Nanobody mutations against a TetR family transcriptional regulator

Target sequence: MSVKEKRRGRPQGDKRQLSEQVILTQAKALMTGDGKMPSIRKLAAQLGVDAMAIYYYFANKDALQEAIAVSLIEEIYQPNLADPWRDELTALCQSYVLLLHRHSGLLETLLKMKSDSPAMVFIERFNAILEPLKIDSAKSTNAIHLLADYLHGFVLALNCQPDSELNIEMLNGPLEFYYSALQS

Starting nanobody: EVQLVESGGGLVQAGGSLRLFCAASGFTSKIHETAWLRQAPGKRREWVATISFNGKTDYADSVKDRFTISRDNAKNTVSLQMNSLKPEDTAIYFCARSSFDFFSLGSEEYPYWGQGTQVTVSS

Predicted structure:
Amino acid sequence: MSVKEKRRGRPQGDKRQLSEQVILTQAKALMTGDGKMPSIRKLAAQLGVDAMAIYYYFANKDALQEAIAVSLIEEIYQPNLADPWRDELTALCQSYVLLLHRHSGLLETLLKMKSDSPAMVFIERFNAILEPLKIDSAKSTNAIHLLADYLHGFVLALNCQPDSELNIEMLNGPLEFYYSALQS
Amino acid sequence: EVQLVESGGGLVQAGGSLRLFCAASGFTSKIHETAWLRQAPGKRREWVATISFNGKTDYADSVKDRFTISRDNAKNTVSLQMNSLKPEDTAIYFCARSSFDFFSLGSEEYPYWGQGTQVTVSS
């Protein structure tokens, strides 16, 4: 008569080495294919585990969606604050547009999401780049809202015309106009 | 003017190693994808490896674990370390760069190309 090892608690054989990173990597791959946040059921199937193994790492579906979105947005350009702010902000915007285009359902998901954590990744980098300009908080708030709306519109145009001649260099003219407004 | 210049090609024995370099100049965008592609005699150009602006890499199955793509931002170069070379790796190797990461892999998806460098692997 053997005593069961209650302290281990895991019924899954060799899949004991799941991690948040393994789960997020697979979830991001599914988003690329499907264009939407994966269900926990589909994610568990792709990982070869039951849904309970995923819930060990993420308390609920909303927590998983938030973690996936944060993990994706963190892939955008990381600023070098020693470089000119115009170049750095241009790179941040271009990388944000490319990320949203690569994951075509991500924008809709972000806009429906109740958490601000994914948006804060962009906002924190934006603020760090613009810190030397000493823009007051009201102007900074208007600046980020206008920029975000413009970039989201550009993403929508890219996503609607996959064979279009749109490219990231087309951001440069509107961004130059925006930069001039920031310094006025 | 934008320019990509490959170097480091040559003749090498099977099982040997070779390092290719791609020097970029004239590019102003920090958002880019740089790729190595190759074309063997009588074959279509095929994708080999890619490195994105954020450092993420990807490889064709045929070269995975033998080739390593890397970037030196200070020198504005991308390199391809090729180990355990086989005769079937013989090809002209091209460096290509895009200003947009959503290109599908293929020659027509990259607006900027180098001249190519010959790699010959003898048995």
């Amino acid at each position: 008569m053997s005593v069961k090892e209650k302290r281990r608690g895991r019924p899954q054989g060799d899949k004991r080495q799941l991690s948040e990173q393994v789960i997020l990597t697979q979830a991001k791959a599914l988003m690329t294919g499907d264009g939407k946040m994966p269900s926990i059921r589909k994610l568990a199937a792709q990982l070869g585990v039951d849904a309970m193994a995923i819930y060990y790492y993420f308390a609920n579906k909303d927590a998983l969606q938030e973690a996936i979105a944060v993990s994706l947005i963190e892939e955008i350009y990381q600023p070098n604050l020693a470089d000119p702010w115009r170049d750095e902000l241009t790179a941040l915007c271009q990388s944000y547009v490319l990320l949203l285009h690569r994951h075509s359902g991500l924008l809709e998901t972000l806009l429906k999401m109740k958490s601000d954590s994914p948006a804060m990744v962009f906002i924190e980098r934006f603020n760090a780049i613009l810190e030397p300009l000493k823009i007051d908080s009201a102007k900074s708030t208007n600046a980020i809202h206008l920029l975000a709306d413009y970039l989201h519109g550009f993403v929508l145009a890219l996503n609607c015309q996959p064979d279009s001649e749109l490219n990231i260099e087309m951001l440069n003219g509107p961004l130059e106009f925006y930069y001039s407004a920031l310094q006025s | 003017e934008v320019q990509l210049v490959e170097s480091g090609g040559g003749l090498v024995q099977a099982g040997g190693s070779l390092r290719l370099f791609c020097a970029a100049s004239g590019f102003t965008s920090k958002i880019h994808e740089t790729a190595w592609l190759r074309q063997a005699p009588g074959k279509r150009r095929e994708w080999v490896a890619t490195i994105s602006f954020n450092g993420k890499t990807d490889y064709a199955d045929s070269v995975k674990d033998r080739f390593t793509i890397s970037r030196d931002n200070a020198k504005n170069t991308v390199s391809l370390q090729m180990n355990s070379l086989k005769p079937e790796d013989t090809a002209i190797y091209f460096c290509a760069r895009s200003s947009f990461d959503f290109f599908s892999l293929g020659s027509e998806e990259y607006p900027y190309w180098g001249q190519g460098t010959q790699v010959t692997v003898s048995s």

The target is a TetR family regulator from Gammaproteobacteria. Residues are numbered sequentially along each chain, without an antibody numbering scheme. At the start, binder K30 and I31 in CDR1 rest against target Y77 and A91, and K30 forms salt bridges with target D83 and E88. In CDR2, binder F53 lies against target Y77 and S95, while binder N54 and K56 engage target E75. In CDR3, binder F100 meets target L98.

All structures and outcomes here come from computation, and none has been measured in an assay.

1. Would you expect F103Y to destabilise the binder–target complex? Prediction: No, the complex is likely stabilised. In CDR3, binder F103 has no steady contact with the target, whereas tyrosine hydrogen-bonds to the backbone of target D163 and S164. The added hydroxyl plausibly gives the ring a polar anchor in this pose. The mutation is carried forward.

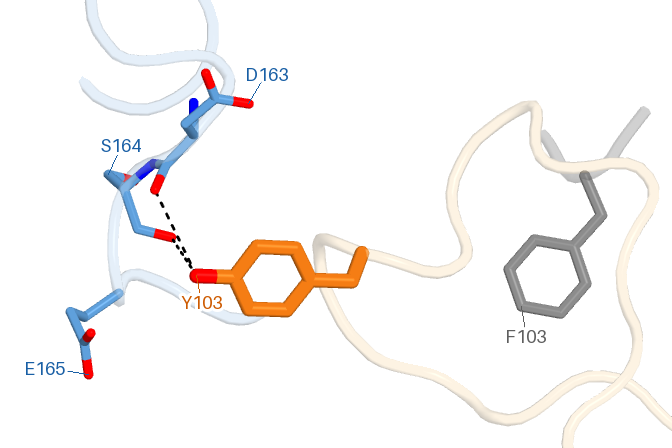
F103Y near target D163, S164 and E165, with the old binder laid onto the new pose, the old side chain gray, the new one orange and target residues blue. The close-ups each come from a single predicted structure, whose polar contacts are dashed; a bond that most other predictions lack is treated as absent in the text.

2. Does I31Y render the binder less effective at binding the target? Prediction: Yes, far less effective than the best design so far. Binder I31 sits against target Y77 and A91, and a tyrosine ring may be too bulky for that space. The mutant cannot be placed reliably on the target, so this remains an inference. I31 stays.

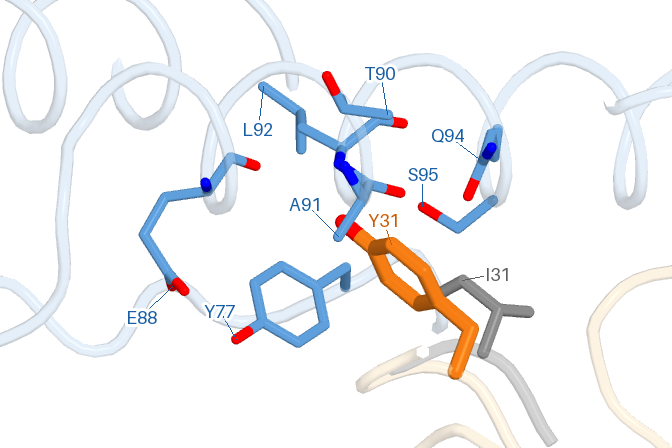
I31Y laid onto the earlier design's pose, near target Y77, A91, Q94 and S95.

3. How would you rate F100V as a modification to binding? Prediction: Beneficial, most likely. In the best design so far, binder F100 lies against target Q94, L98 and I168. Valine keeps only I168 as the pose shifts. Binder S29 gains a hydrogen bond to target Q94, while binder F102 leaves target H101. A smaller nonpolar side chain may let the nanobody settle more comfortably against these helices. V100 is kept.

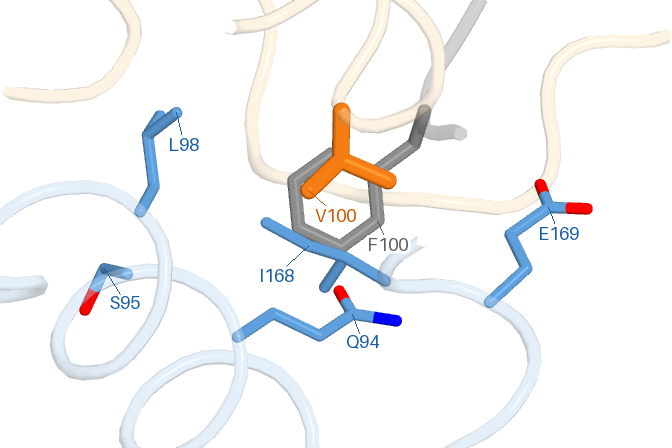
F100V beside target Q94, L98 and I168.

4. Would you expect F53L/D58E to destabilise the complex? Prediction: Yes, it is likely destabilised. Binder F53 presses against target I76, Y77 and S95, a patch that leucine only grazes. The pose shifts, costing binder K56 its salt bridge to target E75 and binder V100 its contact with target I168. Position 58, also in CDR2, has no steady contact in either form, so the lost ring is the likelier cause, though neither mutation is tested alone. Both are dropped.

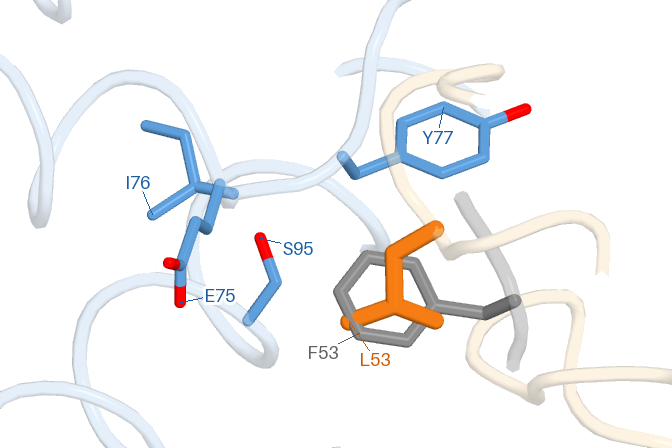
F53L beside target E75, I76, Y77 and S95.

5. Does D101G make the binder less effective? Prediction: Yes, less effective. Binder D101 in CDR3 lies close to the like charge of target E169, so removing it might seem helpful. However, glycine makes no steady contact, and the hydrogen bond from binder S29 to target Q94 disappears. Glycine's flexibility may loosen the loop enough to outweigh any relief from repulsion. D101 stays.

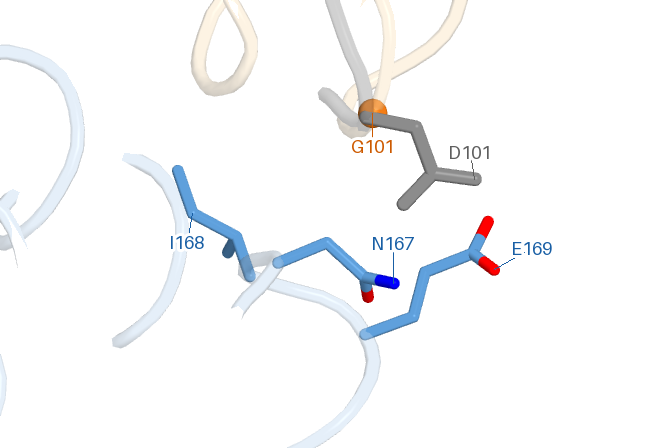
D101G near target N167, I168 and E169.

6. How would you rate S52D/S98L for binding? Prediction: Beneficial, most likely. Neither binder serine has a steady target contact. Afterwards, D52 in CDR2 still has none, and L98 in CDR3 just brushes target R102. The pose shifts so that binder N54 rests against target Y77 and Q78, while binder K56 loses its salt bridge to target E75 and moves away from the like charge of target K28. The benefit appears indirect and cannot be assigned to either mutation. Both are carried forward.

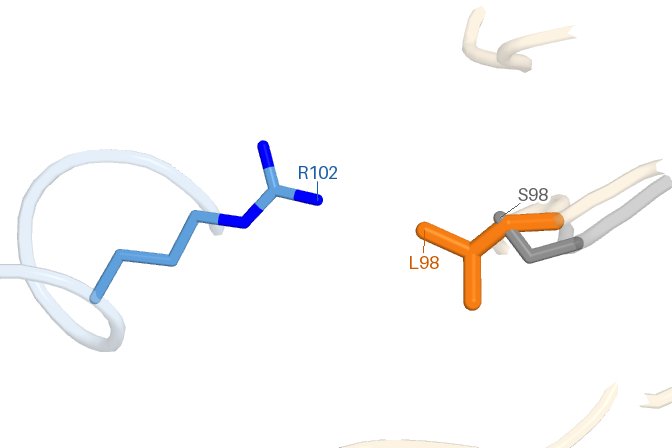
S98L beside target R102.

7. Would you expect E108N to destabilise the complex? Prediction: No, stability likely stays about the same. Binder E108 in CDR3 shares a backbone-to-backbone hydrogen bond with target V3, while asparagine makes no steady contact. This bond near the end of the target chain seems to contribute little. The best design so far keeps E108.

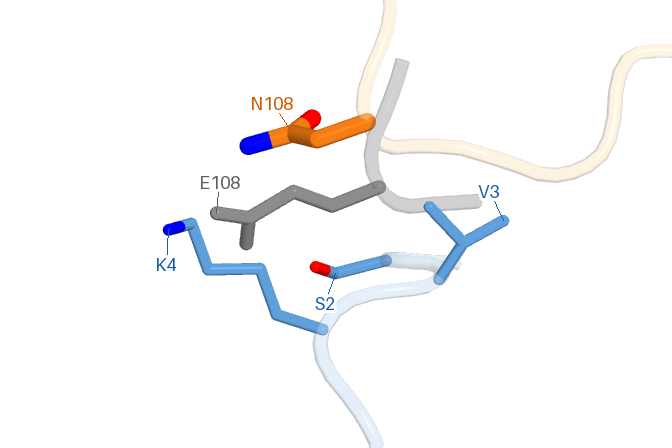
E108N near target S2, V3 and K4.

8. Does S29H/D101Y render the binder less effective? Prediction: Yes, far less effective. Binder S29 in CDR1 hydrogen-bonds to target Q94, whereas histidine only skims target E169. The pose shifts, with binder Y101 lying against target E169, which the aspartate scarcely reached, and binder K30 against target E88. The lost bond or the added bulk could be responsible, and the paired mutations leave that open. Neither is kept.

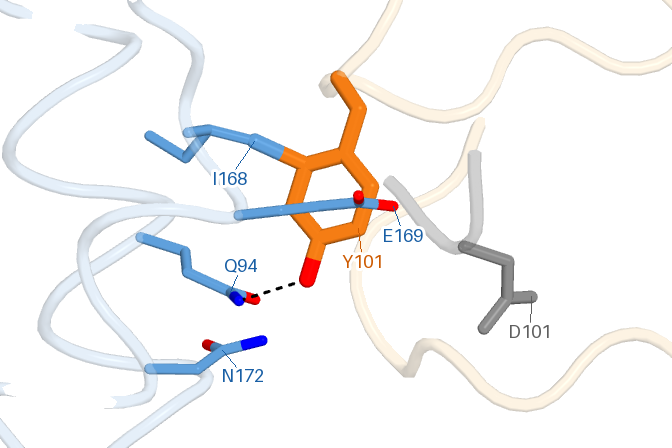
D101Y near target Q94, I168, E169 and N172, with the old binder laid onto the new pose.

9. How would you rate V100N as a modification to binding? Prediction: Harmful, most likely. Binder V100 now touches target Q94 and I168, and asparagine retains only I168. The two side chains are similar in size, which suggests that a polar amide is a poorer partner for the target's nonpolar isoleucine. V100 stays.

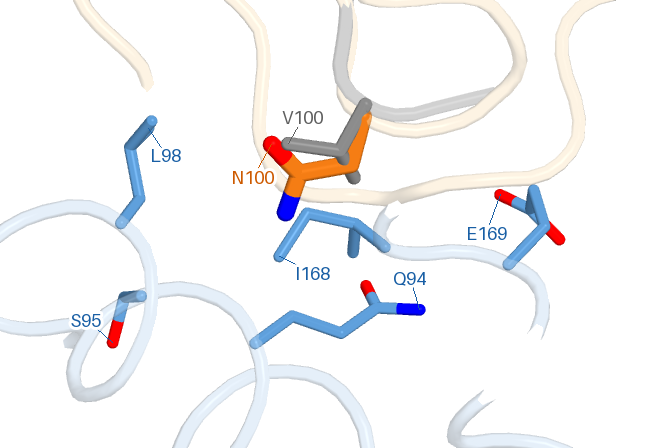
V100N beside target Q94, L98 and I168.

10. Would you expect V100L/E108V to destabilise the complex? Prediction: No, stability is likely about unchanged. In a shifted pose, binder L100 preserves valine's contacts with target Q94 and I168 and also reaches target E169. Binder V108 loses the backbone bond to target V3. Since that loss is tolerated in E108N, leucine seems an acceptable nonpolar substitute at position 100. The pair is not adopted.

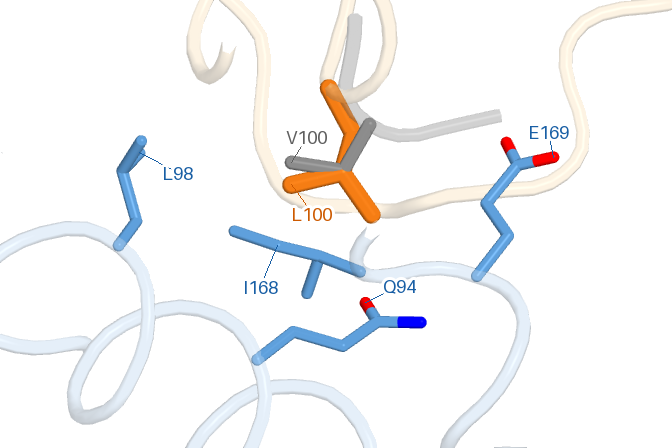
V100L beside target Q94, L98, I168 and E169.

11. Does Y103F make the binder less effective? Prediction: No, about equally effective. In the best design so far, binder Y103 no longer bonds to the target backbone and only brushes target N167, as does phenylalanine. The hydroxyl's earlier advantage probably depended on a pose that has since changed. Y103 is retained.

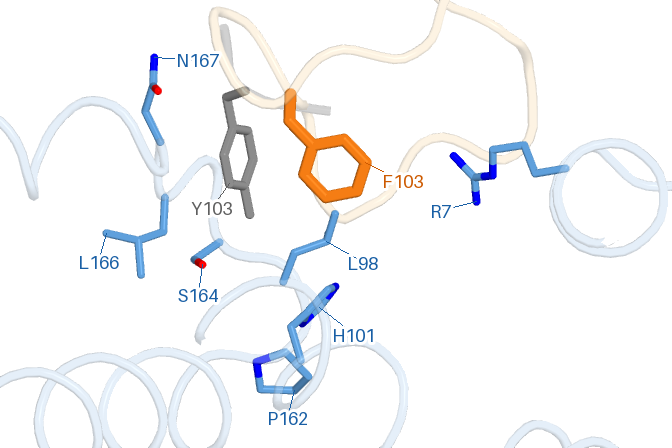
Y103F near target H101, S164, L166 and N167.

12. How would you rate I31T/L105N for binding? Prediction: Harmful, most likely. Binder I31 rests against target Y77, A91 and S95. Threonine loses Y77, lies against target Q94 and S95, and hydrogen-bonds to Q94 and the A91 backbone. In CDR3, binder L105 leans on target H101 and L158. Asparagine still touches L158 and bonds to target H101, S164 and the backbone of L158 and Q161. These new bonds may not repay the cost of taking polar groups out of water, though the mutations' separate effects are unknown. Both are dropped.

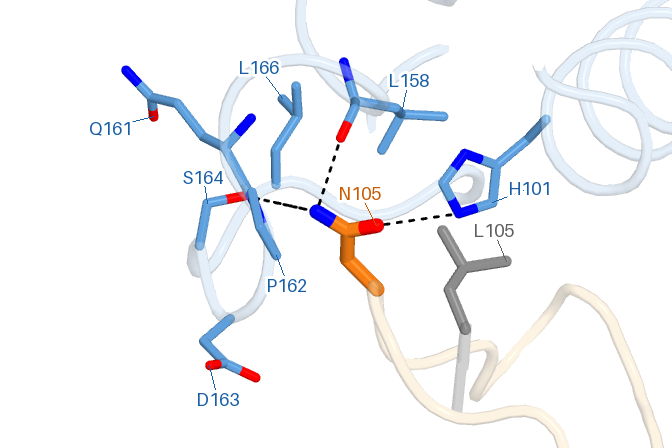
L105N among target H101, L158, Q161 and S164.

13. Would you expect K30V/Y103R to destabilise the complex? Prediction: Yes, it is likely destabilised by a large margin. Binder K30 lays its chain along target Y77 and A91 and pairs its charge with target D83 and E88. Valine cannot form those salt bridges. Binder Y103 only grazes target N167, making the lysine the stronger suspect, but arginine could do harm of its own, and the mutant has no reliable pose to inspect. Neither mutation is kept.

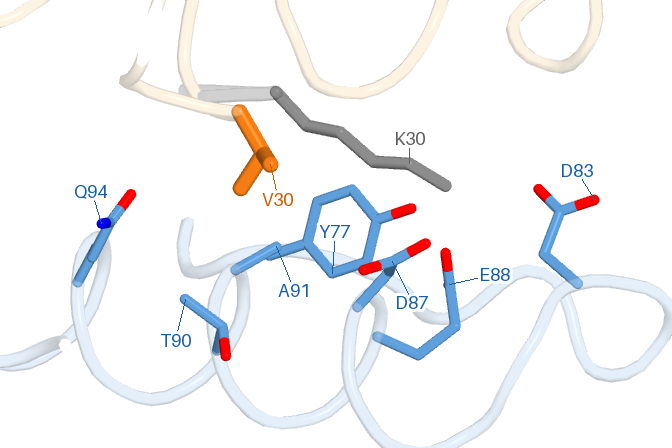
K30V near target Y77, D83, E88 and A91.

14. Does E33Y render the binder less effective? Prediction: No, about equally effective. Binder E33 in CDR1 makes glancing contact with target V3, and tyrosine makes similarly light contact with target L98 and R102. Neither seems engaged enough for its chemistry to matter much. E33 stays.

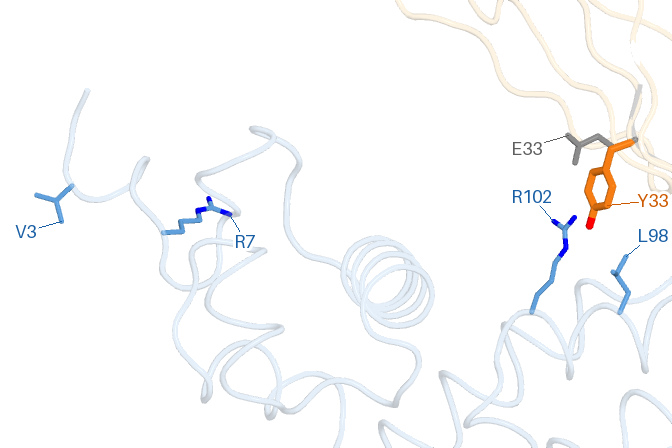
E33Y near target V3, R7, L98 and R102.

15. How would you rate D52M as a modification to binding? Prediction: Harmful, most likely. Binder D52 has no steady target contact, and methionine just reaches target R102. The pose shifts, and binder N54 loses its contact with target Y77 and its hydrogen bonds to the backbone of target I76 and Q78. Binder K56 regains its salt bridge to target E75 but again nears target K28. Aspartate may help by positioning CDR2 so that N54 can engage. D52 stays.

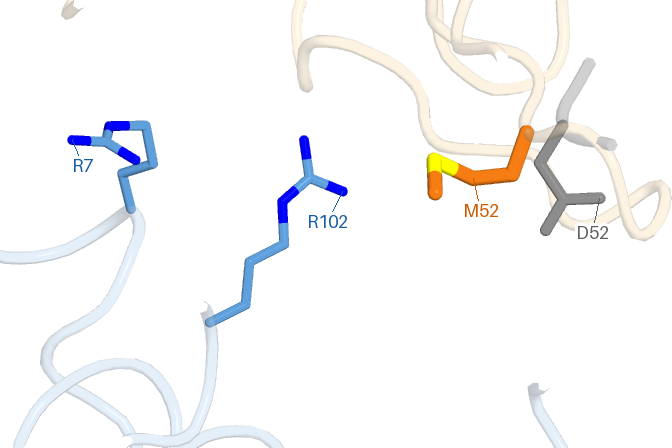
D52M near target R7 and R102.

The best design overall carries S52D/S98L/F100V/F103Y. Its predicted binding is far better than that of the starting nanobody, with moderate confidence in the modelled interface.

Final nanobody: EVQLVESGGGLVQAGGSLRLFCAASGFTSKIHETAWLRQAPGKRREWVATIDFNGKTDYADSVKDRFTISRDNAKNTVSLQMNSLKPEDTAIYFCARLSVDFYSLGSEEYPYWGQGTQVTVSS

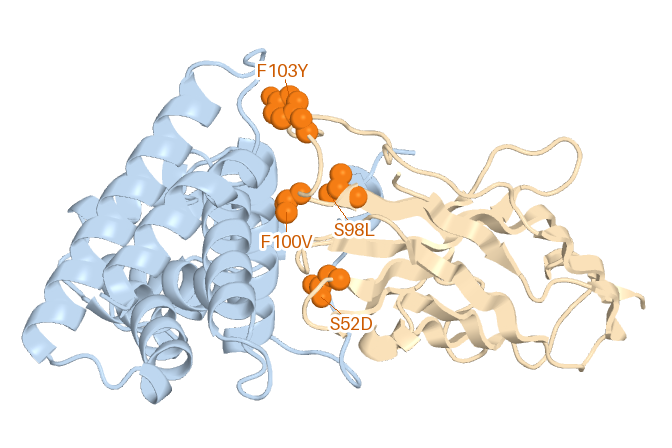
The whole final complex, with the target pale blue, the binder pale orange and the side chains that differ from the start as orange spheres.

Against this target, the predictions favor a binder that grips the loop around target Y77 and the neighbouring helix. In CDR1, that means a small hydrogen-bonding S29 for target Q94, a long, positive K30 for target D83 and E88, and an aliphatic I31. In CDR2, they favor an aromatic F53, with N54 bonding to the target loop's backbone and D52 apparently supporting it. In CDR3, they favor valine or perhaps leucine at 100 against target I168, and a nonpolar L105 against target H101 and L158. The preferences at binder positions 29, 30, 53 and 105 rest on paired mutations, and that at 54 on contacts alone.

The predictions argue against tyrosine at binder position 31, methionine at 52, phenylalanine or asparagine at 100, and glycine at 101. They also caution against trading nonpolar contacts for extra hydrogen bonds. Binder positions 33 and 108 appear tolerant of the substitutions tried, and position 103 accepts either phenylalanine or tyrosine in the final design.